Fitting a Nanobody to a Charged Site on ADP-Ribosyl-(Dinitrogen Reductase) Hydrolase

A surface rich in charged side chains is comfortable in water, and a binder must compensate for the water it displaces there. This was the problem posed by a site on ADP-ribosyl-(dinitrogen reductase) hydrolase from Betaproteobacteria, where acidic and basic residues lay across helices, strands and loops. All structures and binding effects described here were inferred by computation, and none was measured.

Target sequence: MLLNNIVIVPEIRHKLETKHQVREIEVHQCFLNRDGPYVEDTEEEHATDSGYPTEWFVAETDKGRLLKVFFVYENGNVYVKSAFDANEKSIALYEQERDAAG

Starting binder, a nanobody of 121 residues: QVQLVESGGGMVQPGGSLRLSCAASGFRFRIYYMSWVRRAPGKGPEWVSYISALSGRTDYADSVKGRFTISRDNAKNTLYLQMNSLKPEDTALYYCARNKFYYDRPYYDIWGQGTQVTVSS

Co-folded model of the target and the binder:
């Protein structure tokens, strides 16, 4: 995946701010700061209508806040679907995925 | 019983060194951004250093850069502060603190009792 265009549409930005208390700039920081793989989300409720998979990762913002970020890569664009504070289970799973990729 | 317990403080002459420890219990230490904060006599809290959870990034207040080193041992649930080239102005009660975030703003949600560092000739 080429990391070129990160798209956060207004509805997603609103959800991030109001539901998750995440600012758009924090999501951009997480993409820049990522040190690990993108992980495919295999849950059917997260499947897209277009057939492109939802992927996720865990990364830190510039201030060290640990977020789990969900996106879909489609035709050169990265469409952010959600981002929120990572919980202990998500962090443990992401560490397993990093170890397996290594 | 979430707890942070600092130790390693003491009296030392200018130019000396100390290593502070902070033992964490009752929570999953490895996933938290952790900080050292100090309070000099008659003053409010002053941020000293932090270390991030995942990437291990660190930063320091200008007043301690090059002299202090923060580190963590996640297997032992312990945060450290190595203090070298100590000066009288480093005299303070040193706390370790656990960070959480409200939006992009960090705050300290759990504090230890502090350990006293006194630098005098």
């Amino acid at each position: 995946m080429l990391l070129n265009n990160i798209v956060i549409v207004p509805e997603i930005r609103h959800k991030l701010e109001t539901k998750h208390q995440v600012r758009e700039i924090e999501v951009h920081q997480c993409f820049l700061n990522r040190d690990g793989p993108y992980v495919e989300d295999t849950e059917e409720e997260h499947a897209t209508d277009s057939g492109y998979p939802t992927e996720w990762f865990v990364a830190e913002t510039d201030k060290g806040r640990l977020l789990k970020v969900f996106f879909v890569y489609e035709n050169g664009n990265v469409y952010v679907k959600s981002a929120f504070d990572a919980n202990e289970k998500s962090i443990a799973l992401y560490e397993q995925e990093r170890d397996a990729a290594g | 019983q979430v707890q942070l317990v600092e130790s390693g403080g003491g009296m030392v002459q200018p130019g000396g060194s100390l290593r502070l420890s902070c033992a964490a219990s009752g929570f999953r230490f490895r996933i938290y951004y952790m900080s050292w904060v100090r309070r000099a006599p008659g003053k409010g809290p002053e941020w000293v250093s932090y270390i991030s959870a995942l990437s291990g990034r660190t930063d320091y207040a200008d007043s301690v850069k090059g002299r202090f080193t923060i580190s963590r041992d996640n297997a032992k649930n312990t945060l450290y502060l190595q203090m070298n080239s100590l000066k009288p102005e480093d005299t303070a009660l040193y706390y370790c603190a656990r960070n959480k975030f409200y939006y992009d703003r960090p705050y300290y949600d759990i504090w230890g009792q502090g350990t006293q560092v006194t630098v005098s000739s």

Residues are numbered sequentially along each chain, without an antibody numbering scheme. Each mutant was compared with the parent sequence, meaning the best design up to that point.

The first mutant carried Y33E in CDR1, where the tyrosine had rested against target Lys63 and Gly64. It was predicted to engage the target less strongly than the parent sequence did, and no reliable pose emerged. Despite the nearby lysine, a carboxylate was probably a poor substitute for a broad ring.

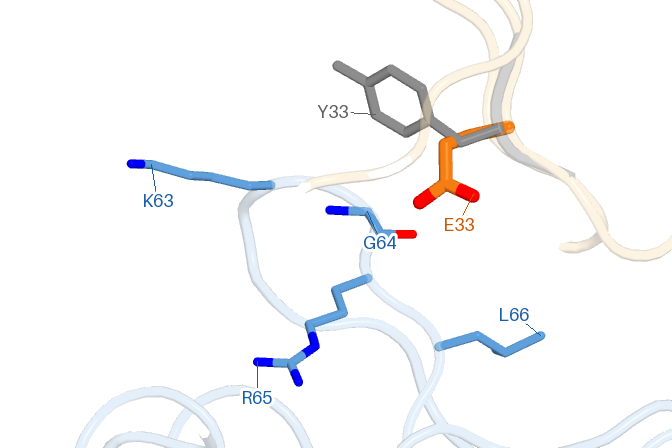
Y33E laid onto the parent pose near target Lys63 and Gly64, with the old side chain gray, the new one orange and target residues blue. Each close-up shows one of several predicted models, with close polar atoms joined by dashes; the text goes by what most predictions agree on, which may be fewer bonds.

Y103R replaced a CDR3 tyrosine that touched target Glu17, Gln21 and Arg23, hydrogen-bonded to the Glu17 backbone, and used its own backbone to bond with target Arg65. Predicted recognition deteriorated. The mutant could not be placed with confidence, but a positive charge beside the target's arginines may have been unwelcome.

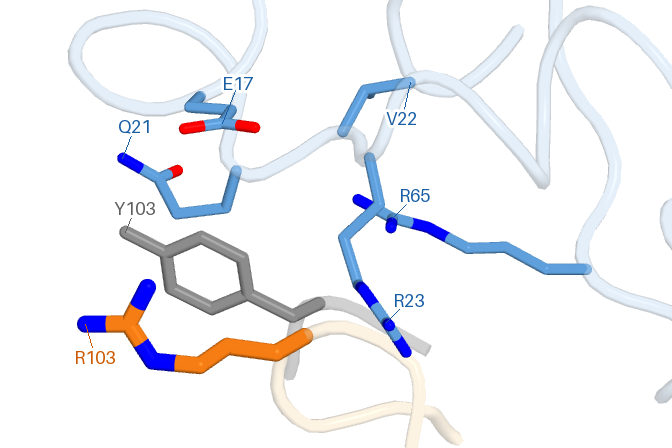
Y103R beside target Glu17, Gln21, Arg23 and Arg65.

In CDR2, R57Y removed an arginine that hydrogen-bonded to the backbone of target Thr61 and Asp62. The change loosened the modelled grip and left the pose uncertain. A rigid phenol presumably could not reach backbone carbonyls as the flexible arginine had.

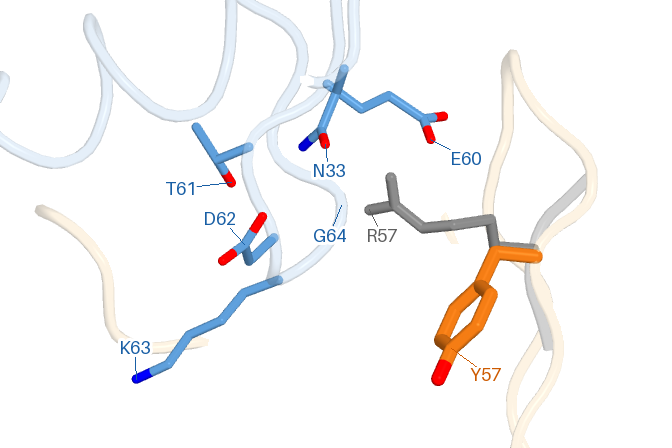
R57Y near target Glu60, Thr61 and Asp62.

S52P put proline in place of a CDR2 serine that hydrogen-bonded to target Glu60. Computed binding was about as strong as before, and the parent sequence was retained. Proline only grazed Glu60, and binder Arg57 lost its bond to the target Asp62 backbone, which suggested that neither hydrogen bond was indispensable.

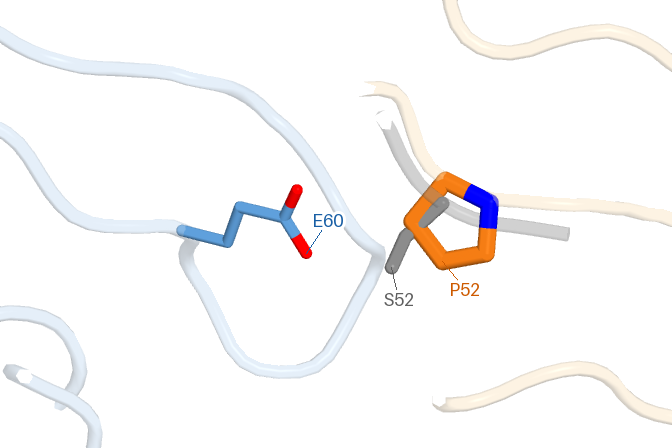
S52P beside target Glu60.

Y102I altered a CDR3 tyrosine that lay against target Gln21. With this change, recognition was expected to weaken. No dependable pose was obtained, although a flat ring may have covered the glutamine better than a branched aliphatic group could.

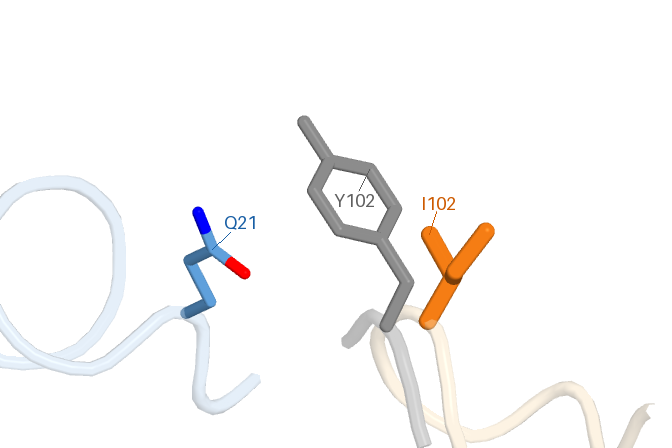
Y102I beside target Gln21.

A53H enlarged a CDR2 alanine whose backbone hydrogen-bonded to target Glu60. Grafting it onto the parent sequence loosened the predicted grip. The new geometry was unresolved, but the imidazole may have crowded a stretch of main chain that approached the target closely.

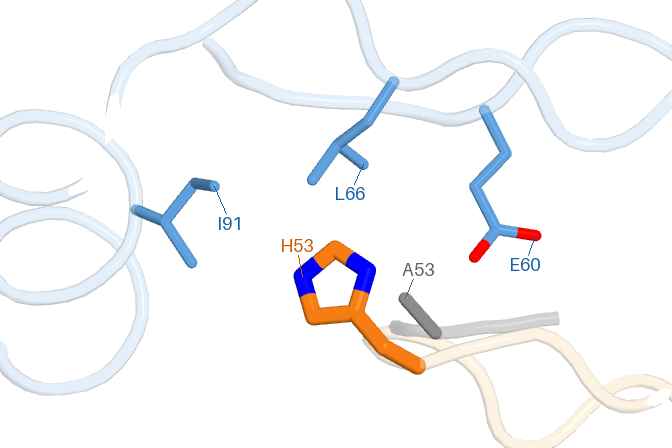
A53H near target Glu60, Leu66 and Ile91.

D104G removed a CDR3 aspartate that formed a salt bridge with target Arg23, touched target Glu26 and bonded through its backbone to target Lys63. The mutant was predicted to bind less strongly and had no well-defined pose. Loss of the charge pair and a more flexible loop were both plausible causes.

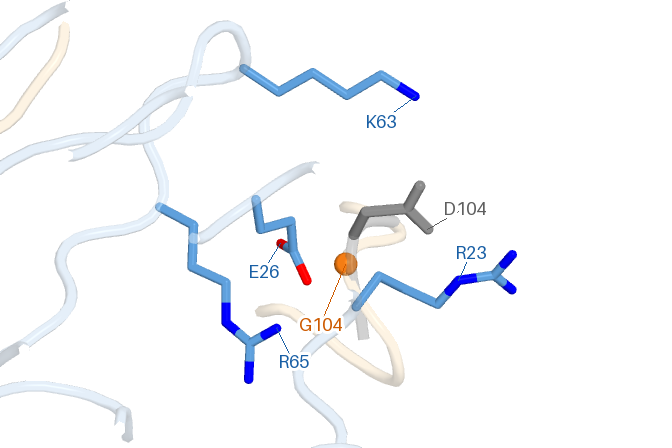
D104G near target Arg23, Glu26 and Lys63.

S55Y replaced a CDR2 serine that hydrogen-bonded to target Glu60 through both side chain and backbone. Predicted recognition improved greatly, and the mutant became the parent sequence. The tyrosine kept the backbone bond, lay against target Asp35 and Glu60, and hydrogen-bonded to the Asp35 backbone. Its ring probably buried more surface while carrying a hydroxyl to a loop beyond serine's reach.

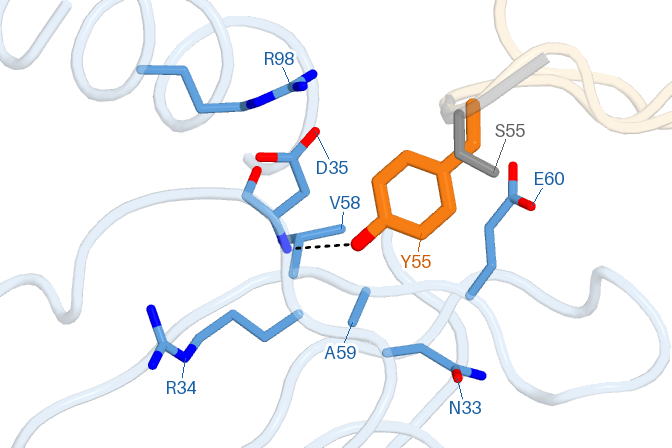
S55Y among target Asn33, Asp35 and Glu60.

S52T added a methyl group to the CDR2 serine that still bonded to target Glu60. It tightened the modelled grip and was carried forward with S55Y. Threonine preserved the hydrogen bond and also fitted against target Glu60 and Gly64, so the methyl probably filled a small gap.

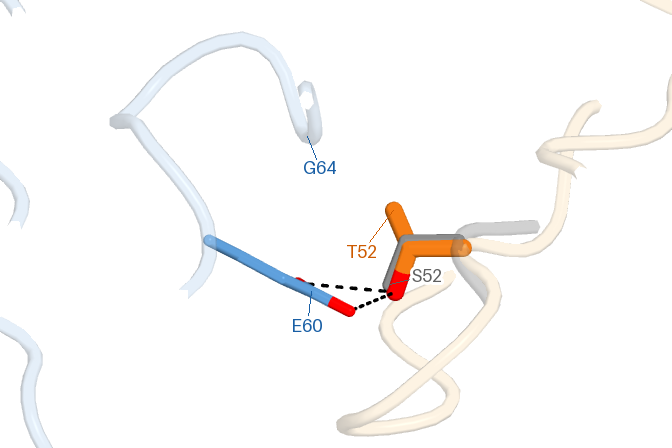
S52T beside target Glu60 and Gly64.

F101D exchanged a CDR3 phenylalanine, which lay across target Lys63, Gly64 and Arg65, for aspartate. The mutant was computed to engage the target far less strongly, with no trustworthy pose. Although this stretch was basic, it apparently favored a ring able to cover its backbone and the aliphatic parts of its side chains.

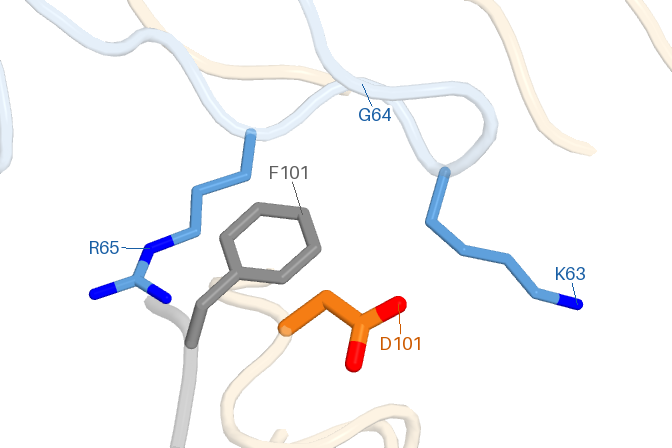
F101D near target Lys63, Gly64 and Arg65.

R28T shortened a CDR1 arginine that leaned on Glu88 in a target helix without forming a salt bridge. Recognition was predicted to improve, and the change joined the parent sequence. Threonine maintained the contact and added a hydrogen bond to Glu88. A short hydroxyl side chain was perhaps easier to hold in position than a long, mobile one.

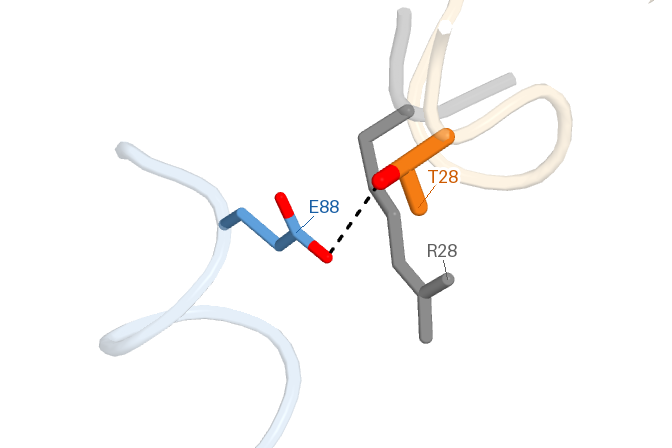
R28T beside target Glu88.

Y55R replaced the CDR2 tyrosine, which touched target Asp35 and Glu60 and by now bonded to the backbone of target Asn33 as well as Asp35. The predicted grip loosened. Arginine kept the bonds to Asn33 and Glu60 but lost contact with Asp35, suggesting that the ring's fit there mattered more than a charge complementary to the acidic surroundings.

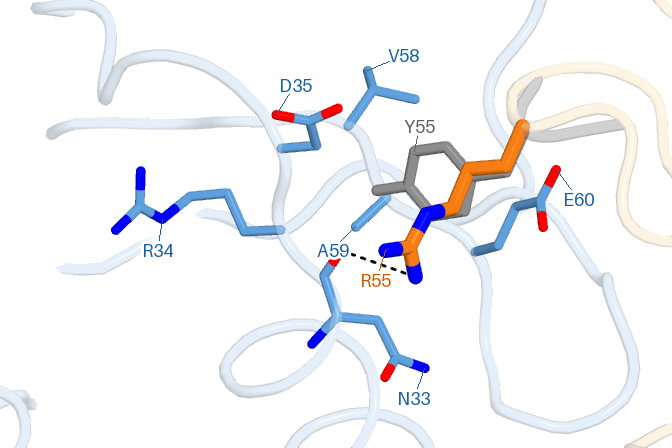
Y55R among target Asn33, Asp35 and Glu60.

F101E placed glutamate where the CDR3 phenylalanine covered target Lys63, Gly64 and Arg65. Modelled binding was far weaker than that of the parent sequence, and no convincing arrangement was found. The longer acid fared like aspartate, so insufficient reach seemed a less likely explanation than loss of the nonpolar ring.

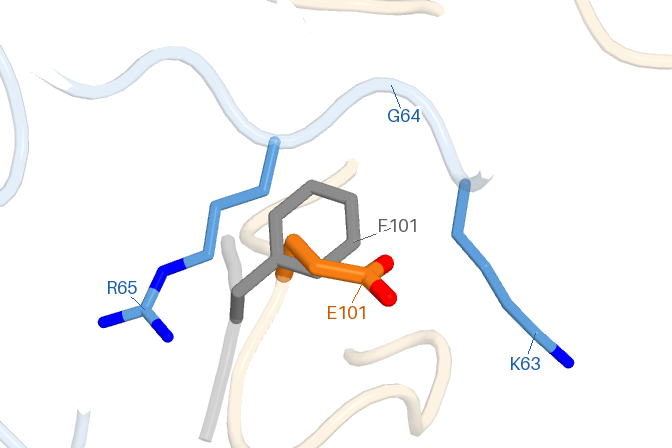
F101E near target Lys63, Gly64 and Arg65.

R105K changed a CDR3 arginine that sat close to the like charge of target Arg23. Predicted recognition continued essentially unaltered, and the change was not kept. Lysine made no persistent contact with the target, so the position appeared to contribute little with either basic residue.

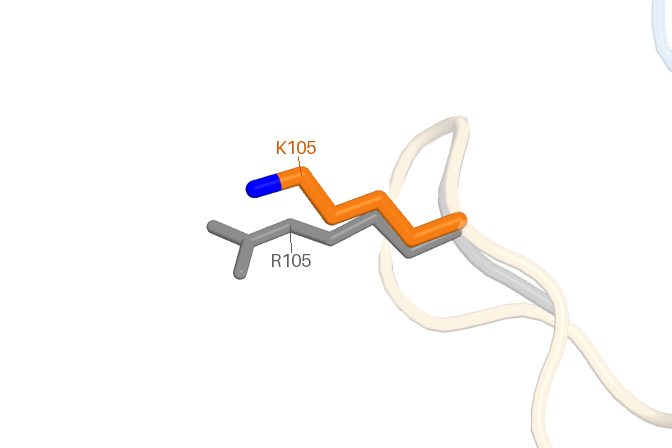
R105K, with no target residue close enough to be drawn.

L54V shortened a CDR2 leucine that nestled against target Glu60 and Leu66 and bonded to Glu60 through its backbone. The computed grip loosened sharply. Valine still touched Leu66 but lost both the packing and the hydrogen bond at Glu60. Branching nearer the main chain may have disturbed the way the loop cradled that carboxylate.

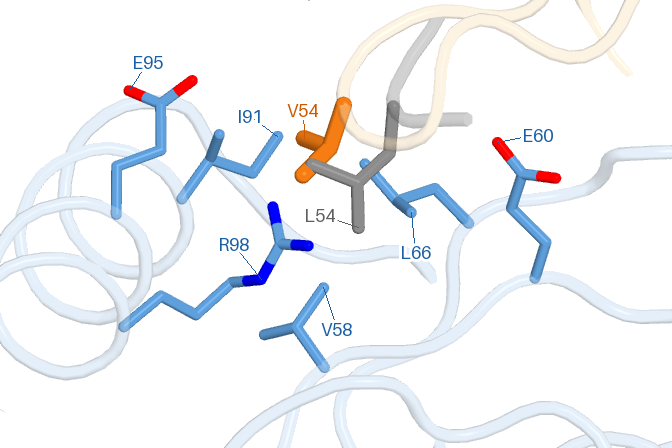
L54V near target Val58, Glu60 and Leu66.

I31A trimmed a CDR1 isoleucine that rested on target Glu88 and Ile91. The mutant was predicted to bind about as strongly as the parent sequence, which stayed in place. Alanine merely brushed those residues and target Leu66, while binder Tyr103 and Asp104 lost their packing against target Glu17 and Glu26, respectively. New contacts may have compensated: binder Arg30 met target Ala92, binder Tyr32 hydrogen-bonded to target Glu88, and binder Leu54 touched target Val58.

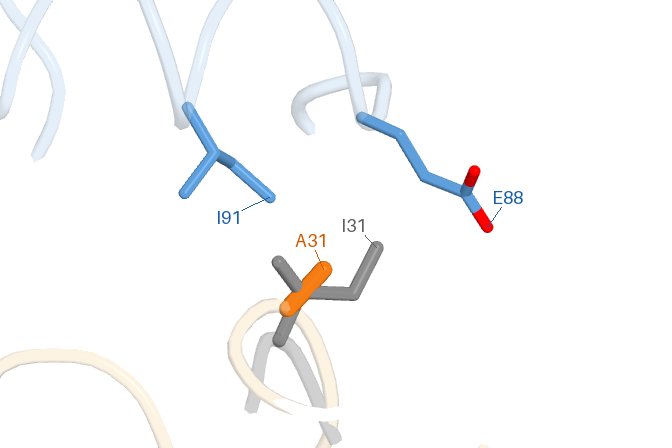
I31A beside target Glu88 and Ile91.

Y103H put a smaller ring where the CDR3 tyrosine spanned target Glu17, Gln21 and Arg23. Recognition was expected to deteriorate. Histidine kept the backbone bond to target Arg65, touched Gln21 and bonded to its backbone, but no longer reached Glu17 or Arg23. Together with Y103R, this suggested a need for both the length and the aromatic face of tyrosine. A new contact between binder Tyr55 and target Ala59 evidently did not offset the loss.

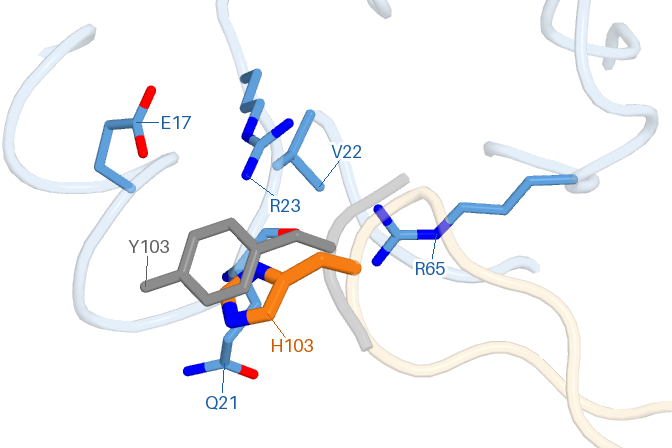
Y103H beside target Glu17, Gln21, Arg23 and Arg65.

T52R introduced arginine where the CDR2 threonine bonded to target Glu60 and touched target Gly64. The modelled grip became far looser. Arginine did form a salt bridge with Glu60, touch target Lys63 and Gly64, and bond to the target Asp62 backbone, while binder Tyr55 gained contact with target Arg98. However, binder Leu54 lost its bond and packing at Glu60, and Tyr55 lost its bond to target Asn33. The bulky side chain probably made its own contacts at the expense of its neighbors.

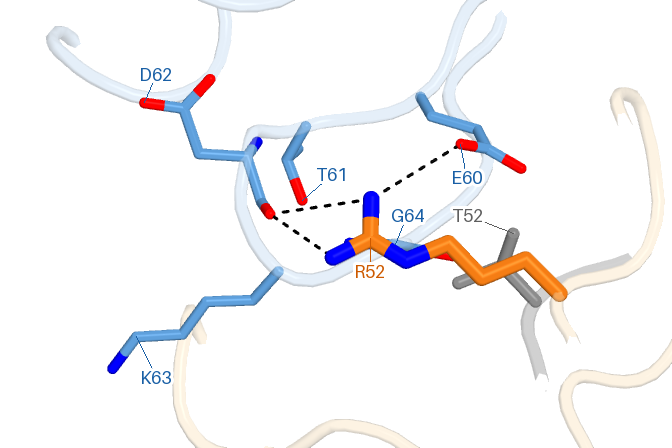
T52R among target Glu60, Asp62, Lys63 and Gly64.

R30G removed a CDR1 side chain that formed a salt bridge with target Glu95. The mutant was predicted to engage the target about as strongly as the parent sequence did, and it was not adopted. Glycine made no lasting contact, so the bridge may have repaid little more than the cost of desolvating and ordering it.

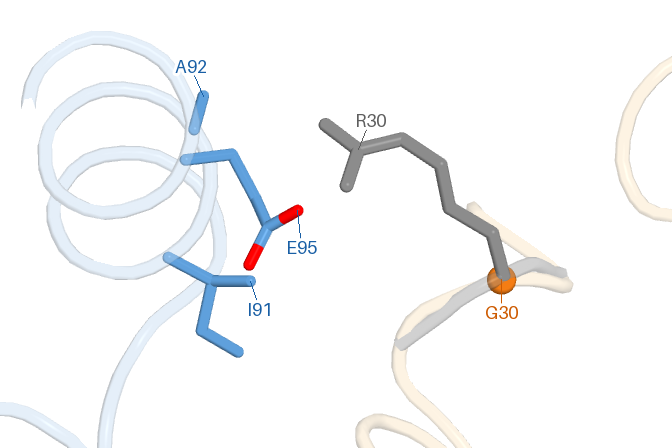
R30G near target Ile91, Ala92 and Glu95.

The best design overall combined R28T, S52T and S55Y. It was predicted to bind far better than the starting nanobody, and its interface was modelled with confidence.

Final sequence: QVQLVESGGGMVQPGGSLRLSCAASGFTFRIYYMSWVRRAPGKGPEWVSYITALYGRTDYADSVKGRFTISRDNAKNTLYLQMNSLKPEDTALYYCARNKFYYDRPYYDIWGQGTQVTVSS

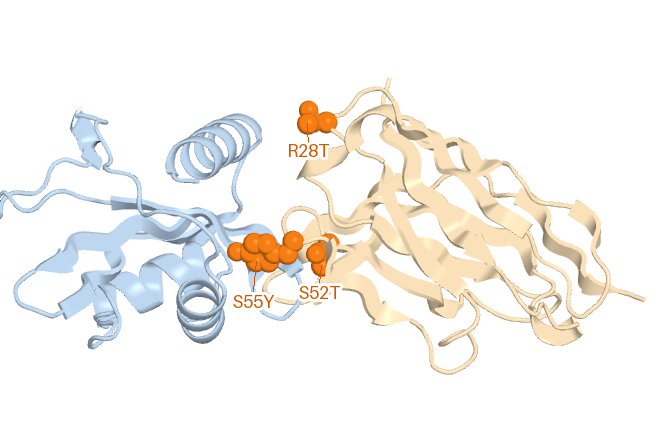
The final complex, with the target pale blue, the binder pale orange and the side chains changed by R28T, S52T and S55Y as orange spheres.

The predictions favored a CDR2 fitted closely around target Glu60. This meant a compact threonine at binder position 52, a small residue at 53, leucine at 54, a tyrosine at 55 reaching the target's Asn33 to Asp35 loop, and an arginine at 57, which in the final model paired with Glu60 as well as bonding to target backbone. They also favored aromatic cover, with binder Tyr33 and Phe101 over the target's Lys63 to Arg65 stretch and binder Tyr103 extending to target Glu17. Binder Asp104 supplied a partner for target Arg23, and tyrosine was preferred to isoleucine at binder position 102, although the final contacts did not explain why. In CDR1, threonine at 28 suited target Glu88, while binder positions 30 and 31, like 105 in CDR3, tolerated the changes tried.

The changes to avoid, according to the predictions, were acids at binder positions 33 and 101, bulky residues at 52 and 53, and valine at 54. Charged as this site was, the models favored close-fitting rings and hydrogen bonds involving the backbone over the simple addition of an opposite charge.